A binder for this site on a putative thioredoxin from leotiomyceta had to meet a chemically mixed surface. Aromatic rings and a proline offered nonpolar area to bury, but among them lay arginines, lysines and carboxylates, which give up their water at a cost. The candidate was an antibody Fv, altered by one substitution at a time. No assay was run, and every structure and effect on binding was a model's prediction.

Target sequence: MSVETENAVLPPHIAHSHGPSTSDQALSTEKSQEALFARLTELVKEAPVTLFMKGTPKSPVCRFSRRIVRVLNDHKIMYSYFNVLSDEDVRVGLKAFGEWPTFPQLWVEGELVGGLDIVKEEFSSNPSFLNQHSREENTA

Starting Fv: VH: QVQLVQSGAEVKKPGASVKVSCKAFGYTFTDYIMHWVRQAPGQGLEWVGWIIPDDGDTNYAQKFQGRVTMTRDTSISTAYMELSRLRSDDTAVYYCARTGNSSTYIDIWGQGTMVTVSS VL: DIQMTQSPSSVSASVGDRVTIACRASESIKRYLNWYQQRPGKAPQLLIYAASRLYSGVPSRFSGSGSGTDFTLTINSLQPEDFATYYCQQVYKLRRTFGGGTKLEIK

In silico complex, binder last:
């Protein structure tokens, strides 16, 4: 399963089968948040490099997402992606989970690197940035 | 000419509400995050919260939860902060301030709006 | 919320002195720390971001260091315009927090 698909993605677990009470509602909400963060933990680690973006690499929705896709492609980086517009829980949850309020977000080995400007700065100032994830074998 | 221009000073009684506006000039309003920061007379800076104008998402400091509402009108490039159930210790200068989409630092501040709460 | 503690709360110094201001976080914020300068009656202005990166147009006599929980701002060879209040800010969590400030006064 790759991060570019959602075939096994489940909503946060909401277990209460009847109308809420204060006690049951509070417990159900807390379990939903725990399930979401557990899902996000797995999602950010599913691939070595994952781009969380608005849209897809072939059809980016915002100019920041379009630009970071171009940067990654120009450097021949192998990455998986997730379209945050396809899952509101992931879109909102990742902001809190990663402590980063905007998209795109580039995650490397389960750790947030940052958005567009951070990634551009890393490539310009660090010649080895993401070298181990490059498609260089096919580029000469 | 990037700038943030805030509404004028306000005097309020305890229990009232105040709504401060912040109009953005010289940049694409929806490309940046808008923060609100206050400073009581003779005191330090206190972060109140932020709003993302592009999608309307907000985040507030815990002490302001339930009393502050941040909104925006993207058609006029204006952010708003409303603080309700005012108390005398809400007397402060309220600044709007922006950060970039991918940055964490504030590069532009508004001129500040003095809000005085007195009985 | 992450507490940011600045020390000292005030310092007196003379033009030409070297001054160091400390900022401590209640938990690791990695390098996600900014420094701002506020002159009397003015809005704050950015000096340093990412703990040590000098913002464009800021004089090189300002420098920042540290990571994790302990950070410093250093001003080499103080100038008259440097007498102001200095604030650190953590930007590691979405809920930002400022330090209490350090007022730098002329001796």
């Amino acid at each position: 399963m790759s991060v570019e698909t959602e075939n096994a993605v489940l909503p946060p677990h909401i277990a209460h089968s009847h109308g809420p009470s204060t006690s049951d509602q509070a417990l159900s909400t807390e379990k939903s948040q725990e399930a979401l963060f557990a899902r996000l933990t797995e999602l950010v680690k599913e691939a070595p490099v994952t781009l969380f973006m608005k849209g897809t690499p072939k059809s980016p929705v915002c100019r920041f997402s379009r630009r970071i896709v171009r940067v990654l492609n120009d450097h021949k980086i192998m990455y998986s992606y997730f379209n945050v517009l396809s899952d509101e829980d992931v879109r909102v949850g990742l902001k809190a989970f990663g402590e980063w309020p905007t998209f795109p977000q580039l995650w490397v080995e389960g750790e947030l690197v940052g958005g567009l400007d951070i990634v551009k700065e890393e490539f310009s100032s660090n010649p080895s940035f993401l070298n181990q994830h490059s498609r260089e074998e096919n580029t000469a | 000419q990037v700038q943030l221009v805030q509404s004028g000073a306000e005097v309020k009684k305890p229990g009232a509400s105040v709504k401060v506006s912040c109009k953005a000039f010289g940049y694409t309003f929806t490309d940046y995050i808008m923060h609100w920061v206050r400073q009581a007379p003779g005191q330090g800076l206190e972060w109140v919260g932020w709003i993302i104008p592009d999608d309307g998402d907000t985040n507030y400091a815990q002490k302001f939860q339930g009393r502050v509402t941040m909104t925006r009108d993207t058609s006029i490039s204006t952010a708003y902060m409303e603080l309700s159930r005012l108390r005398s210790d809400d007397t402060a200068v309220y600044y709007c301030a922006r950060t970039g989409n991918s940055s964490t630092y504030i590069d532009i501040w508004g001129q500040g709006t003095m809000v005085t709460v007195s009985s | 919320d992450i507490q940011m503690t600045q020390s000292p709360s005030s310092v007196s110094a003379s033009v030409g002195d070297r001054v160091t201001i400390a900022c401590r976080a209640s938990e690791s914020i990695k390098r996600y720390l900014n420094w701002y300068q506020q002159r009397p009656g003015k809005a704050p202005q950015l000096l340093i971001y990412a703990a040590s990166r000098l913002y464009s147009g800021v004089p090189s006599r300002f420098s920042g260091s540290g990571s994790g929980t302990d950070f410093t701002l250093t001003i080499n060879s103080l100038q008259p315009e440097d007498f102001a209040t200095y604030y650190c800010q953590q930007v590691y969590k979405l809920r930002r927090t400022f330090g209490g400030g350090t007022k730098l006064e002329i001796k």

Binder residues carry the prefix VH or VL, and unprefixed residues belong to the target. Numbering is sequential along each chain and follows no antibody scheme. Each trial was built on, and compared with, the best design so far, called the baseline.

## Trial 1: VH Asn101→His

VH Asn101, in CDR-H3, lay against the target's Phe64 and Thr102 and hydrogen-bonded to Thr102 through its own backbone. Its replacement by histidine amounted to a predicted upgrade to binding, and the variant became the baseline.

Histidine kept those contacts and added a hydrogen bond to the backbone of Phe103. The imidazole ring probably reached a polar partner that the shorter amide could not.

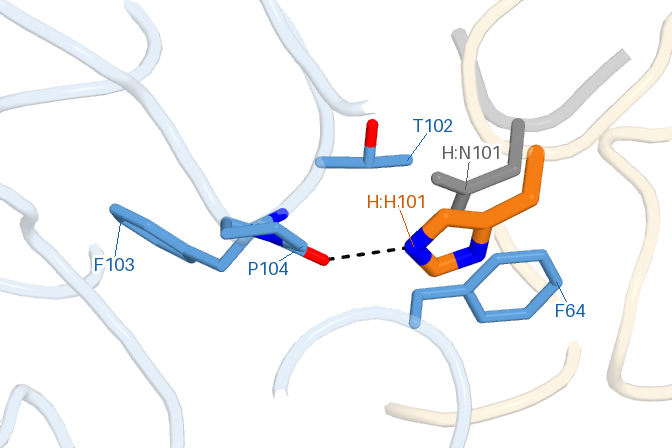
VH Asn101→His beside Phe64, Thr102, Phe103 and Pro104, with the old side chain gray, the new one orange and the target's residues blue. Each close-up shows one of several predicted models, with close polar atoms joined by dashes; the description keeps to bonds found in a majority of the models.

## Trial 2: VH Asp55→Tyr

VH Asp55, in CDR-H2, formed salt bridges with Arg91 and Lys95. Much weaker binding was computed for tyrosine at this position, and the baseline stood.

The model could not place the variant reliably on the target, so no new contacts could be read. Either the lost charge or the bulk of the ring might have been responsible.

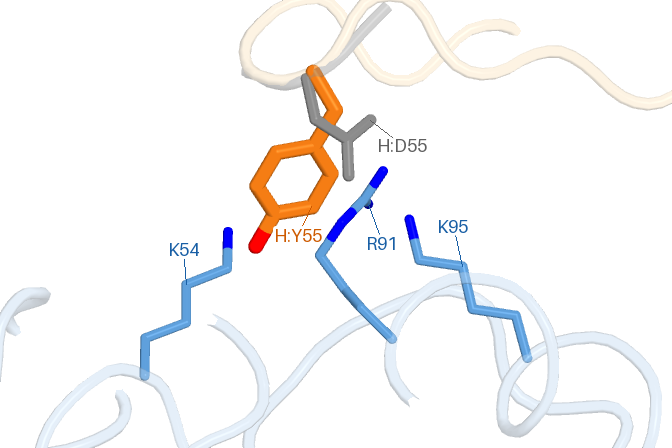
VH Asp55→Tyr near Lys54, Arg91 and Lys95, with the variant laid onto the baseline pose.

## Trial 3: VH Asp31→Tyr

In CDR-H1, VH Asp31 made a salt bridge with Arg63 and rested against Phe64. With tyrosine there, predicted affinity went down, and the aspartate was retained.

Tyrosine touched both target residues and hydrogen-bonded to Arg63, but the salt bridge was gone. Elsewhere, VH Ser102 lost its hydrogen bonds to Asp117. The new packing apparently did not repay these losses.

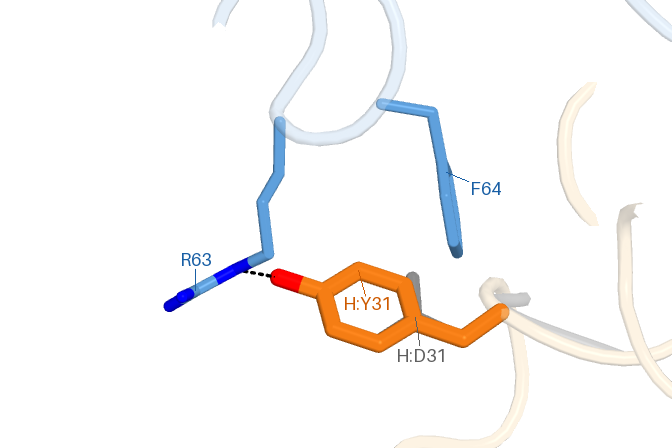
VH Asp31→Tyr with the target's Arg63 and Phe64.

## Trial 4: VH His101→Met

VH His101 contacted Phe64 and Thr102 and formed hydrogen bonds with Thr102 and the Phe103 backbone. If methionine took its place, the model predicted, binding would weaken greatly. Histidine stayed.

No dependable complex emerged. Methionine is flexible and nonpolar, so the result suggested that hydrophobic contact with Phe64 was not all this position required.

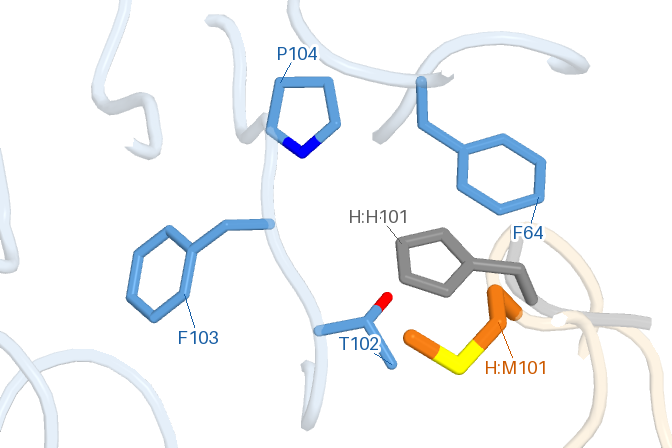
VH His101→Met among Phe64, Thr102, Phe103 and Pro104.

## Trial 5: VH His101→Tyr

The same histidine, seated against Phe64 and Thr102 and bonded to the Phe103 backbone, was next changed to tyrosine. Predicted binding worsened sharply, and the substitution was dropped.

The binding geometry was again uncertain. Tyrosine is aromatic and can form hydrogen bonds, as histidine can, but it is longer and may not have fitted the same space.

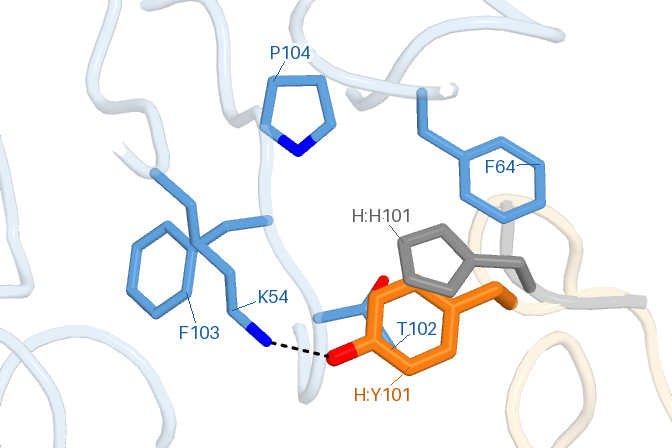
VH His101→Tyr with Lys54, Phe64, Thr102, Phe103 and Pro104.

## Trial 6: VH Asp54→Arg

VH Asp54, in CDR-H2, formed a salt bridge with the target's Lys54. Arginine in its place registered as a predicted regression from the baseline and was not kept.

The Fv adopted a different pose, in which the arginine lay near another positive residue, Lys58. Trading an attraction for a possible repulsion probably contributed, although the changed pose made any single contact hard to blame.

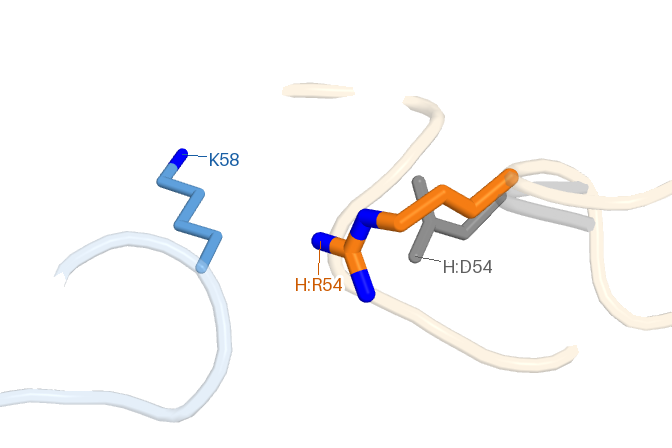
VH Asp54→Arg near Lys58, with the baseline binder laid onto the new pose.

## Trial 7: VH His101→Asp

Aspartate replaced VH His101, the partner of Phe64, Thr102 and Phe103. This could be thought of as a downgrade to modelled binding, and the baseline was unchanged.

Aspartate retained only the packing against Phe64, and VH Ser102 lost its hydrogen bond to the Asp117 backbone. VH Tyr32 gained contacts with Arg63 and Phe64, and VH Ser103 with Pro101, but these evidently did not compensate. A carboxylate was perhaps more costly to desolvate here than an amide or an imidazole.

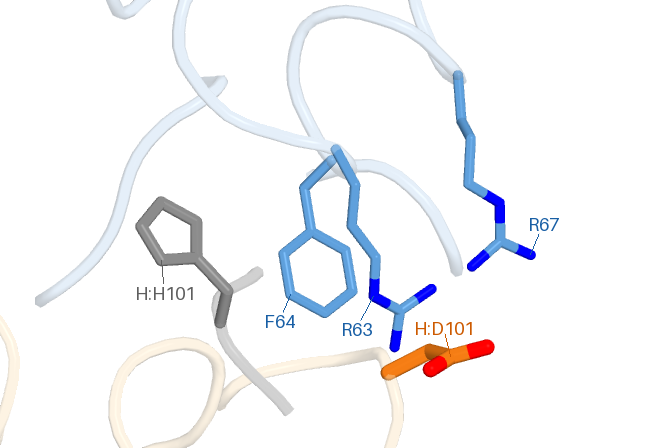
VH His101→Asp near Arg63, Phe64 and Arg67, with the baseline binder laid onto the new pose.

## Trial 8: VH His101→Pro

Besides its side-chain contacts, VH His101 used its main chain to hydrogen-bond with Thr102. For proline, the computation gave far weaker binding, so histidine remained.

The variant had no trustworthy position on the target. Proline lacks both a backbone NH and a polar side chain, and its ring restricts the main chain, so it may have disturbed the loop's shape as well as its hydrogen bonding.

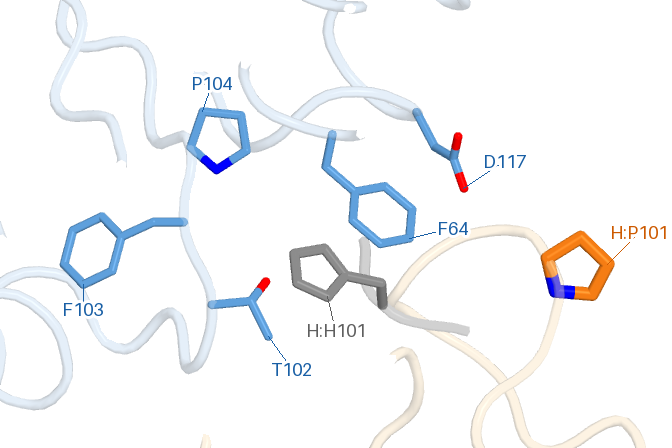
VH His101→Pro laid onto the baseline pose, with Phe64, Thr102, Phe103, Pro104 and Asp117.

## Trial 9: VH Asp57→Gln

VH Asp57 joined VH Asp55 in forming salt bridges to Arg91 and Lys95. Glutamine at VH position 57 sent predicted affinity steeply down and was discarded.

The modelled complex was too uncertain to inspect. Glutamine is polar but neutral and somewhat longer, which suggested that this basic patch favored a short, charged partner.

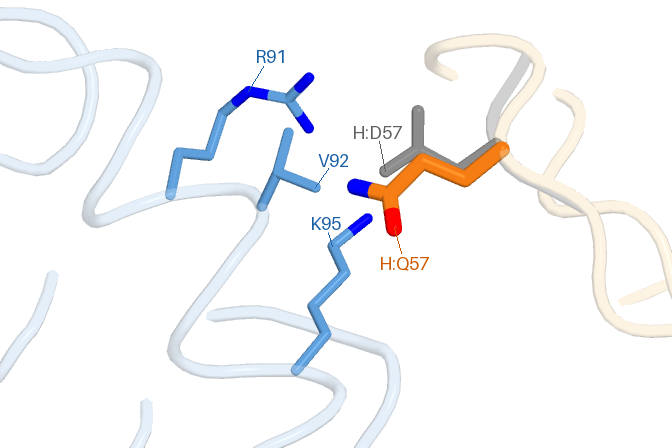
VH Asp57→Gln laid onto the baseline pose, beside Arg91, Val92 and Lys95.

## Trial 10: VH Asp54→Tyr

VH Asp54 was still paired with Lys54 in the baseline. If tyrosine were introduced there, binding was expected to become much weaker, and the aspartate stayed.

The model settled on no clear arrangement. Like arginine, tyrosine removed the negative charge while adding bulk, so these two possible causes could not be separated.

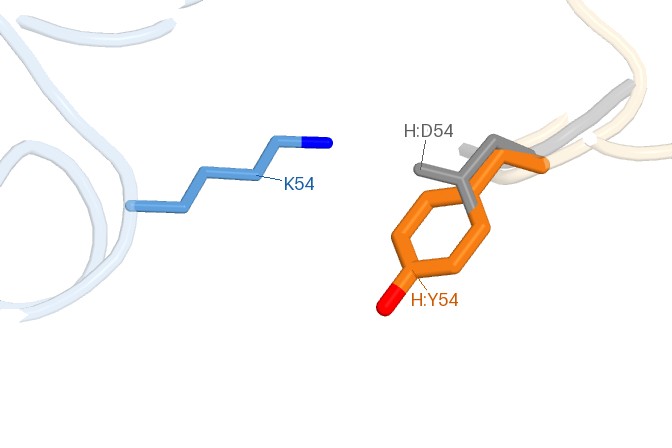
VH Asp54→Tyr laid onto the baseline pose, next to the target's Lys54.

## Trial 11: VH Asp54→Asn

Asparagine replaced the same aspartate, exchanging the carboxylate that faced Lys54 for an amide. Modelled binding with this substitution worsened greatly, leaving the baseline in place.

No contacts could be assigned with confidence. Because asparagine nearly matches aspartate in size, lost negative charge became the likeliest cause common to the variants at this position. The contacts did not explain why arginine had cost less than the neutral residues.

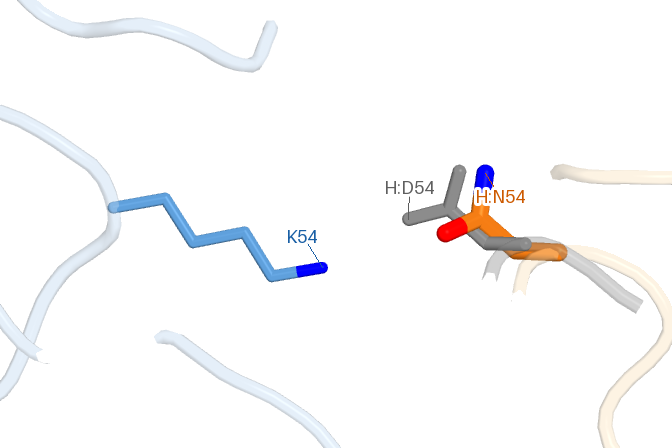
VH Asp54→Asn with the target's Lys54.

## Trial 12: VH Ser102→Gly

VH Ser102, in CDR-H3, lay along Gly115, Leu116 and Asp117, hydrogen-bonding to both the backbone and the side chain of Asp117. Glycine marked a large predicted regression from the baseline, and serine was retained.

The Fv could not be positioned with any certainty. Glycine removed the hydroxyl and allowed the backbone more freedom, either of which might have loosened the loop's hold.

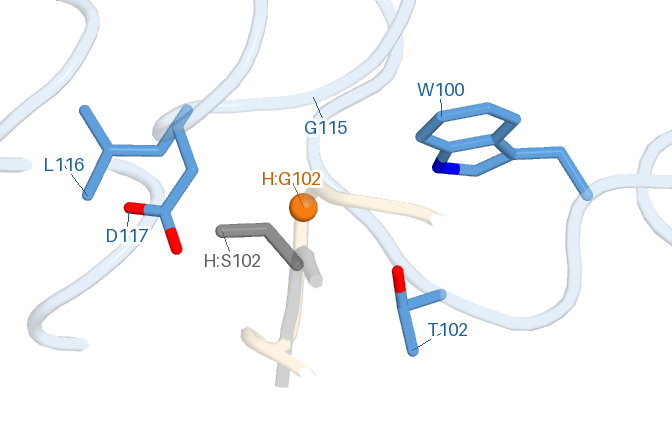
VH Ser102→Gly with Trp100, Thr102, Gly115, Leu116 and Asp117.

## Trial 13: VL Leu94→Phe

VL Leu94, in CDR-L3, nestled against Glu99, Trp100 and Pro101, and its backbone hydrogen-bonded to Glu99. Phenylalanine represented a severe downgrade to predicted binding and was not carried forward.

No reliable structure of the complex resulted. Since phenylalanine is also hydrophobic, its larger, rigid ring was the more plausible difficulty.

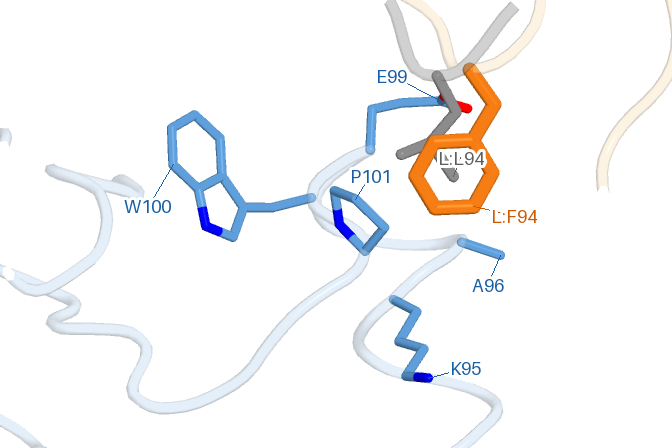
VL Leu94→Phe beside Lys95, Ala96, Glu99, Trp100 and Pro101.

## Trial 14: VL Leu94→Ile

The same leucine, in contact with Glu99, Trp100 and Pro101, was exchanged for its isomer, isoleucine. Computed binding was far weaker, and leucine stayed.

This variant's placement was also unresolved. Isoleucine has the volume of leucine but branches closer to the backbone. Together with the phenylalanine result, this implied that the position depended on shape as well as hydrophobicity.

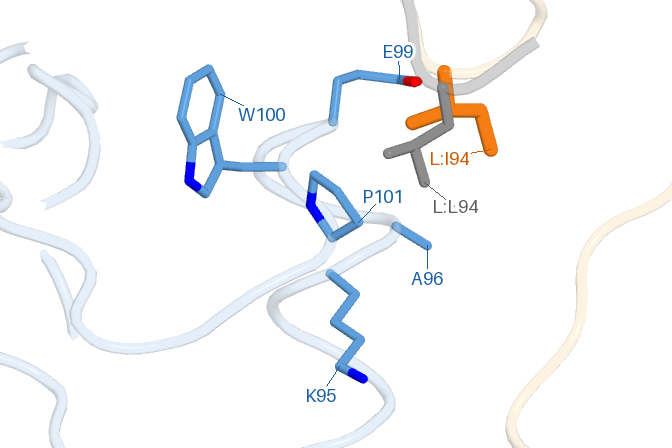
VL Leu94→Ile laid onto the baseline pose, with Lys95, Ala96, Glu99, Trp100 and Pro101.

## Trial 15: VH Asp55→Asn

VH Asp55, salt-bridged to Arg91 and Lys95, was changed to asparagine. Predicted affinity went far down, and the baseline was kept.

The model offered no credible binding mode. A residue of almost unchanged size had thus fared much as tyrosine did, pointing to the carboxylate as the feature that mattered.

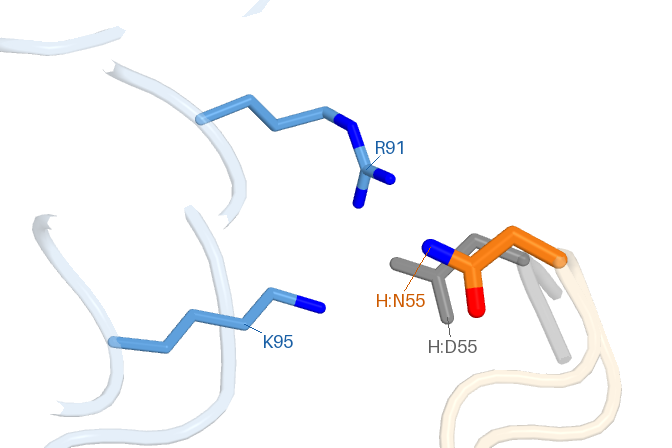
VH Asp55→Asn laid onto the baseline pose, near Arg91 and Lys95.

## Trial 16: VH Gly100→Glu

VH Gly100, in CDR-H3, made no consistent contact with the target. If glutamate were introduced, the model predicted, binding would improve greatly. This variant, which also carried VH His101, became the baseline.

Glutamate formed a salt bridge with Arg63 and lay against Phe64, although it also approached the like charge of Asp117. VH Ser102 now touched Phe64, and its hydrogen bond to the Asp117 backbone came from its own main chain instead of its side chain. VL Tyr32 met Trp100, while VH His101 lost its bond to Phe103. The new ion pair and added packing probably outweighed both that loss and any repulsion.

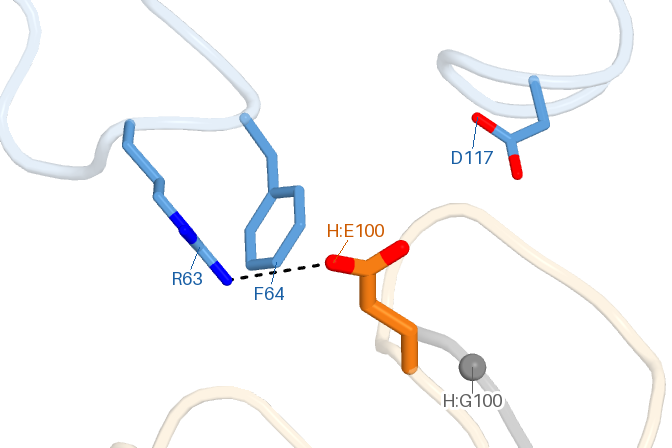
VH Gly100→Glu with Arg63, Phe64 and Asp117.

## Trial 17: VL Arg53→Asn

VL Arg53, in CDR-L2, leaned against Glu121 and formed a salt bridge with it. Predicted binding with asparagine held about level, and the baseline kept its arginine.

Asparagine made only glancing contact with Glu121. The salt bridge therefore seemed to contribute little, perhaps because water could satisfy its charges about as well.

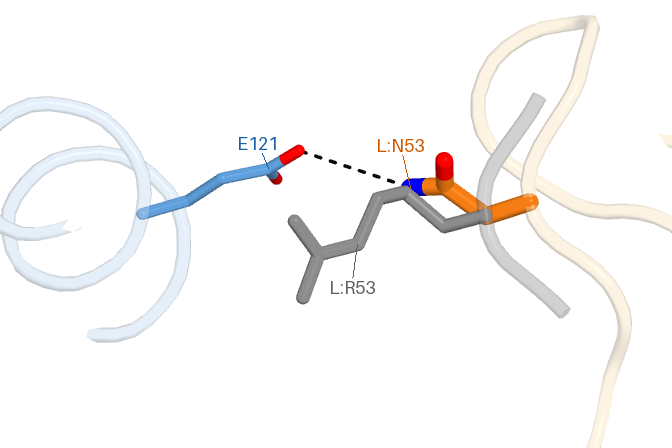
VL Arg53→Asn with the target's Glu121.

## The resulting design

The best design carried VH Asn101→His and VH Gly100→Glu. It was predicted to bind far better than the starting Fv, and its interface was modelled with confidence.

Final Fv: VH: QVQLVQSGAEVKKPGASVKVSCKAFGYTFTDYIMHWVRQAPGQGLEWVGWIIPDDGDTNYAQKFQGRVTMTRDTSISTAYMELSRLRSDDTAVYYCARTEHSSTYIDIWGQGTMVTVSS VL: DIQMTQSPSSVSASVGDRVTIACRASESIKRYLNWYQQRPGKAPQLLIYAASRLYSGVPSRFSGSGSGTDFTLTINSLQPEDFATYYCQQVYKLRRTFGGGTKLEIK

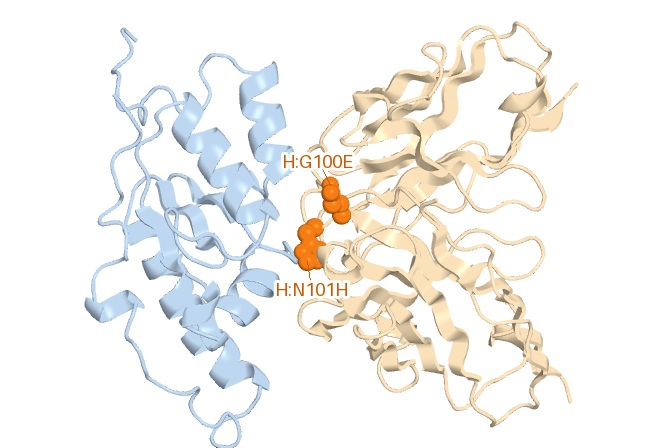
The whole final complex, with the target pale blue, the binder pale orange and the side chains that differ from the start as orange spheres.

The predictions favored carboxylates facing the target's basic residues: VH Asp54 at Lys54, VH Asp55 and VH Asp57 at Arg91 and Lys95, and VH Asp31 and VH Glu100 at Arg63. They also favored a compact polar ring at VH His101, the small hydroxyl side chain of VH Ser102 beside Asp117, and the particular shape of VL Leu94 against Trp100 and Pro101. VH Ile33, VH Trp50 and VH Ile52 supplied nonpolar cover for Pro101 but were never varied, while VL Arg53 tolerated asparagine.

The changes to avoid, on these predictions, were neutralizing or reversing the contacting VH aspartates, putting methionine, tyrosine, proline or aspartate at VH position 101, trimming VH Ser102 to glycine, and reshaping VL Leu94, even to its isomer.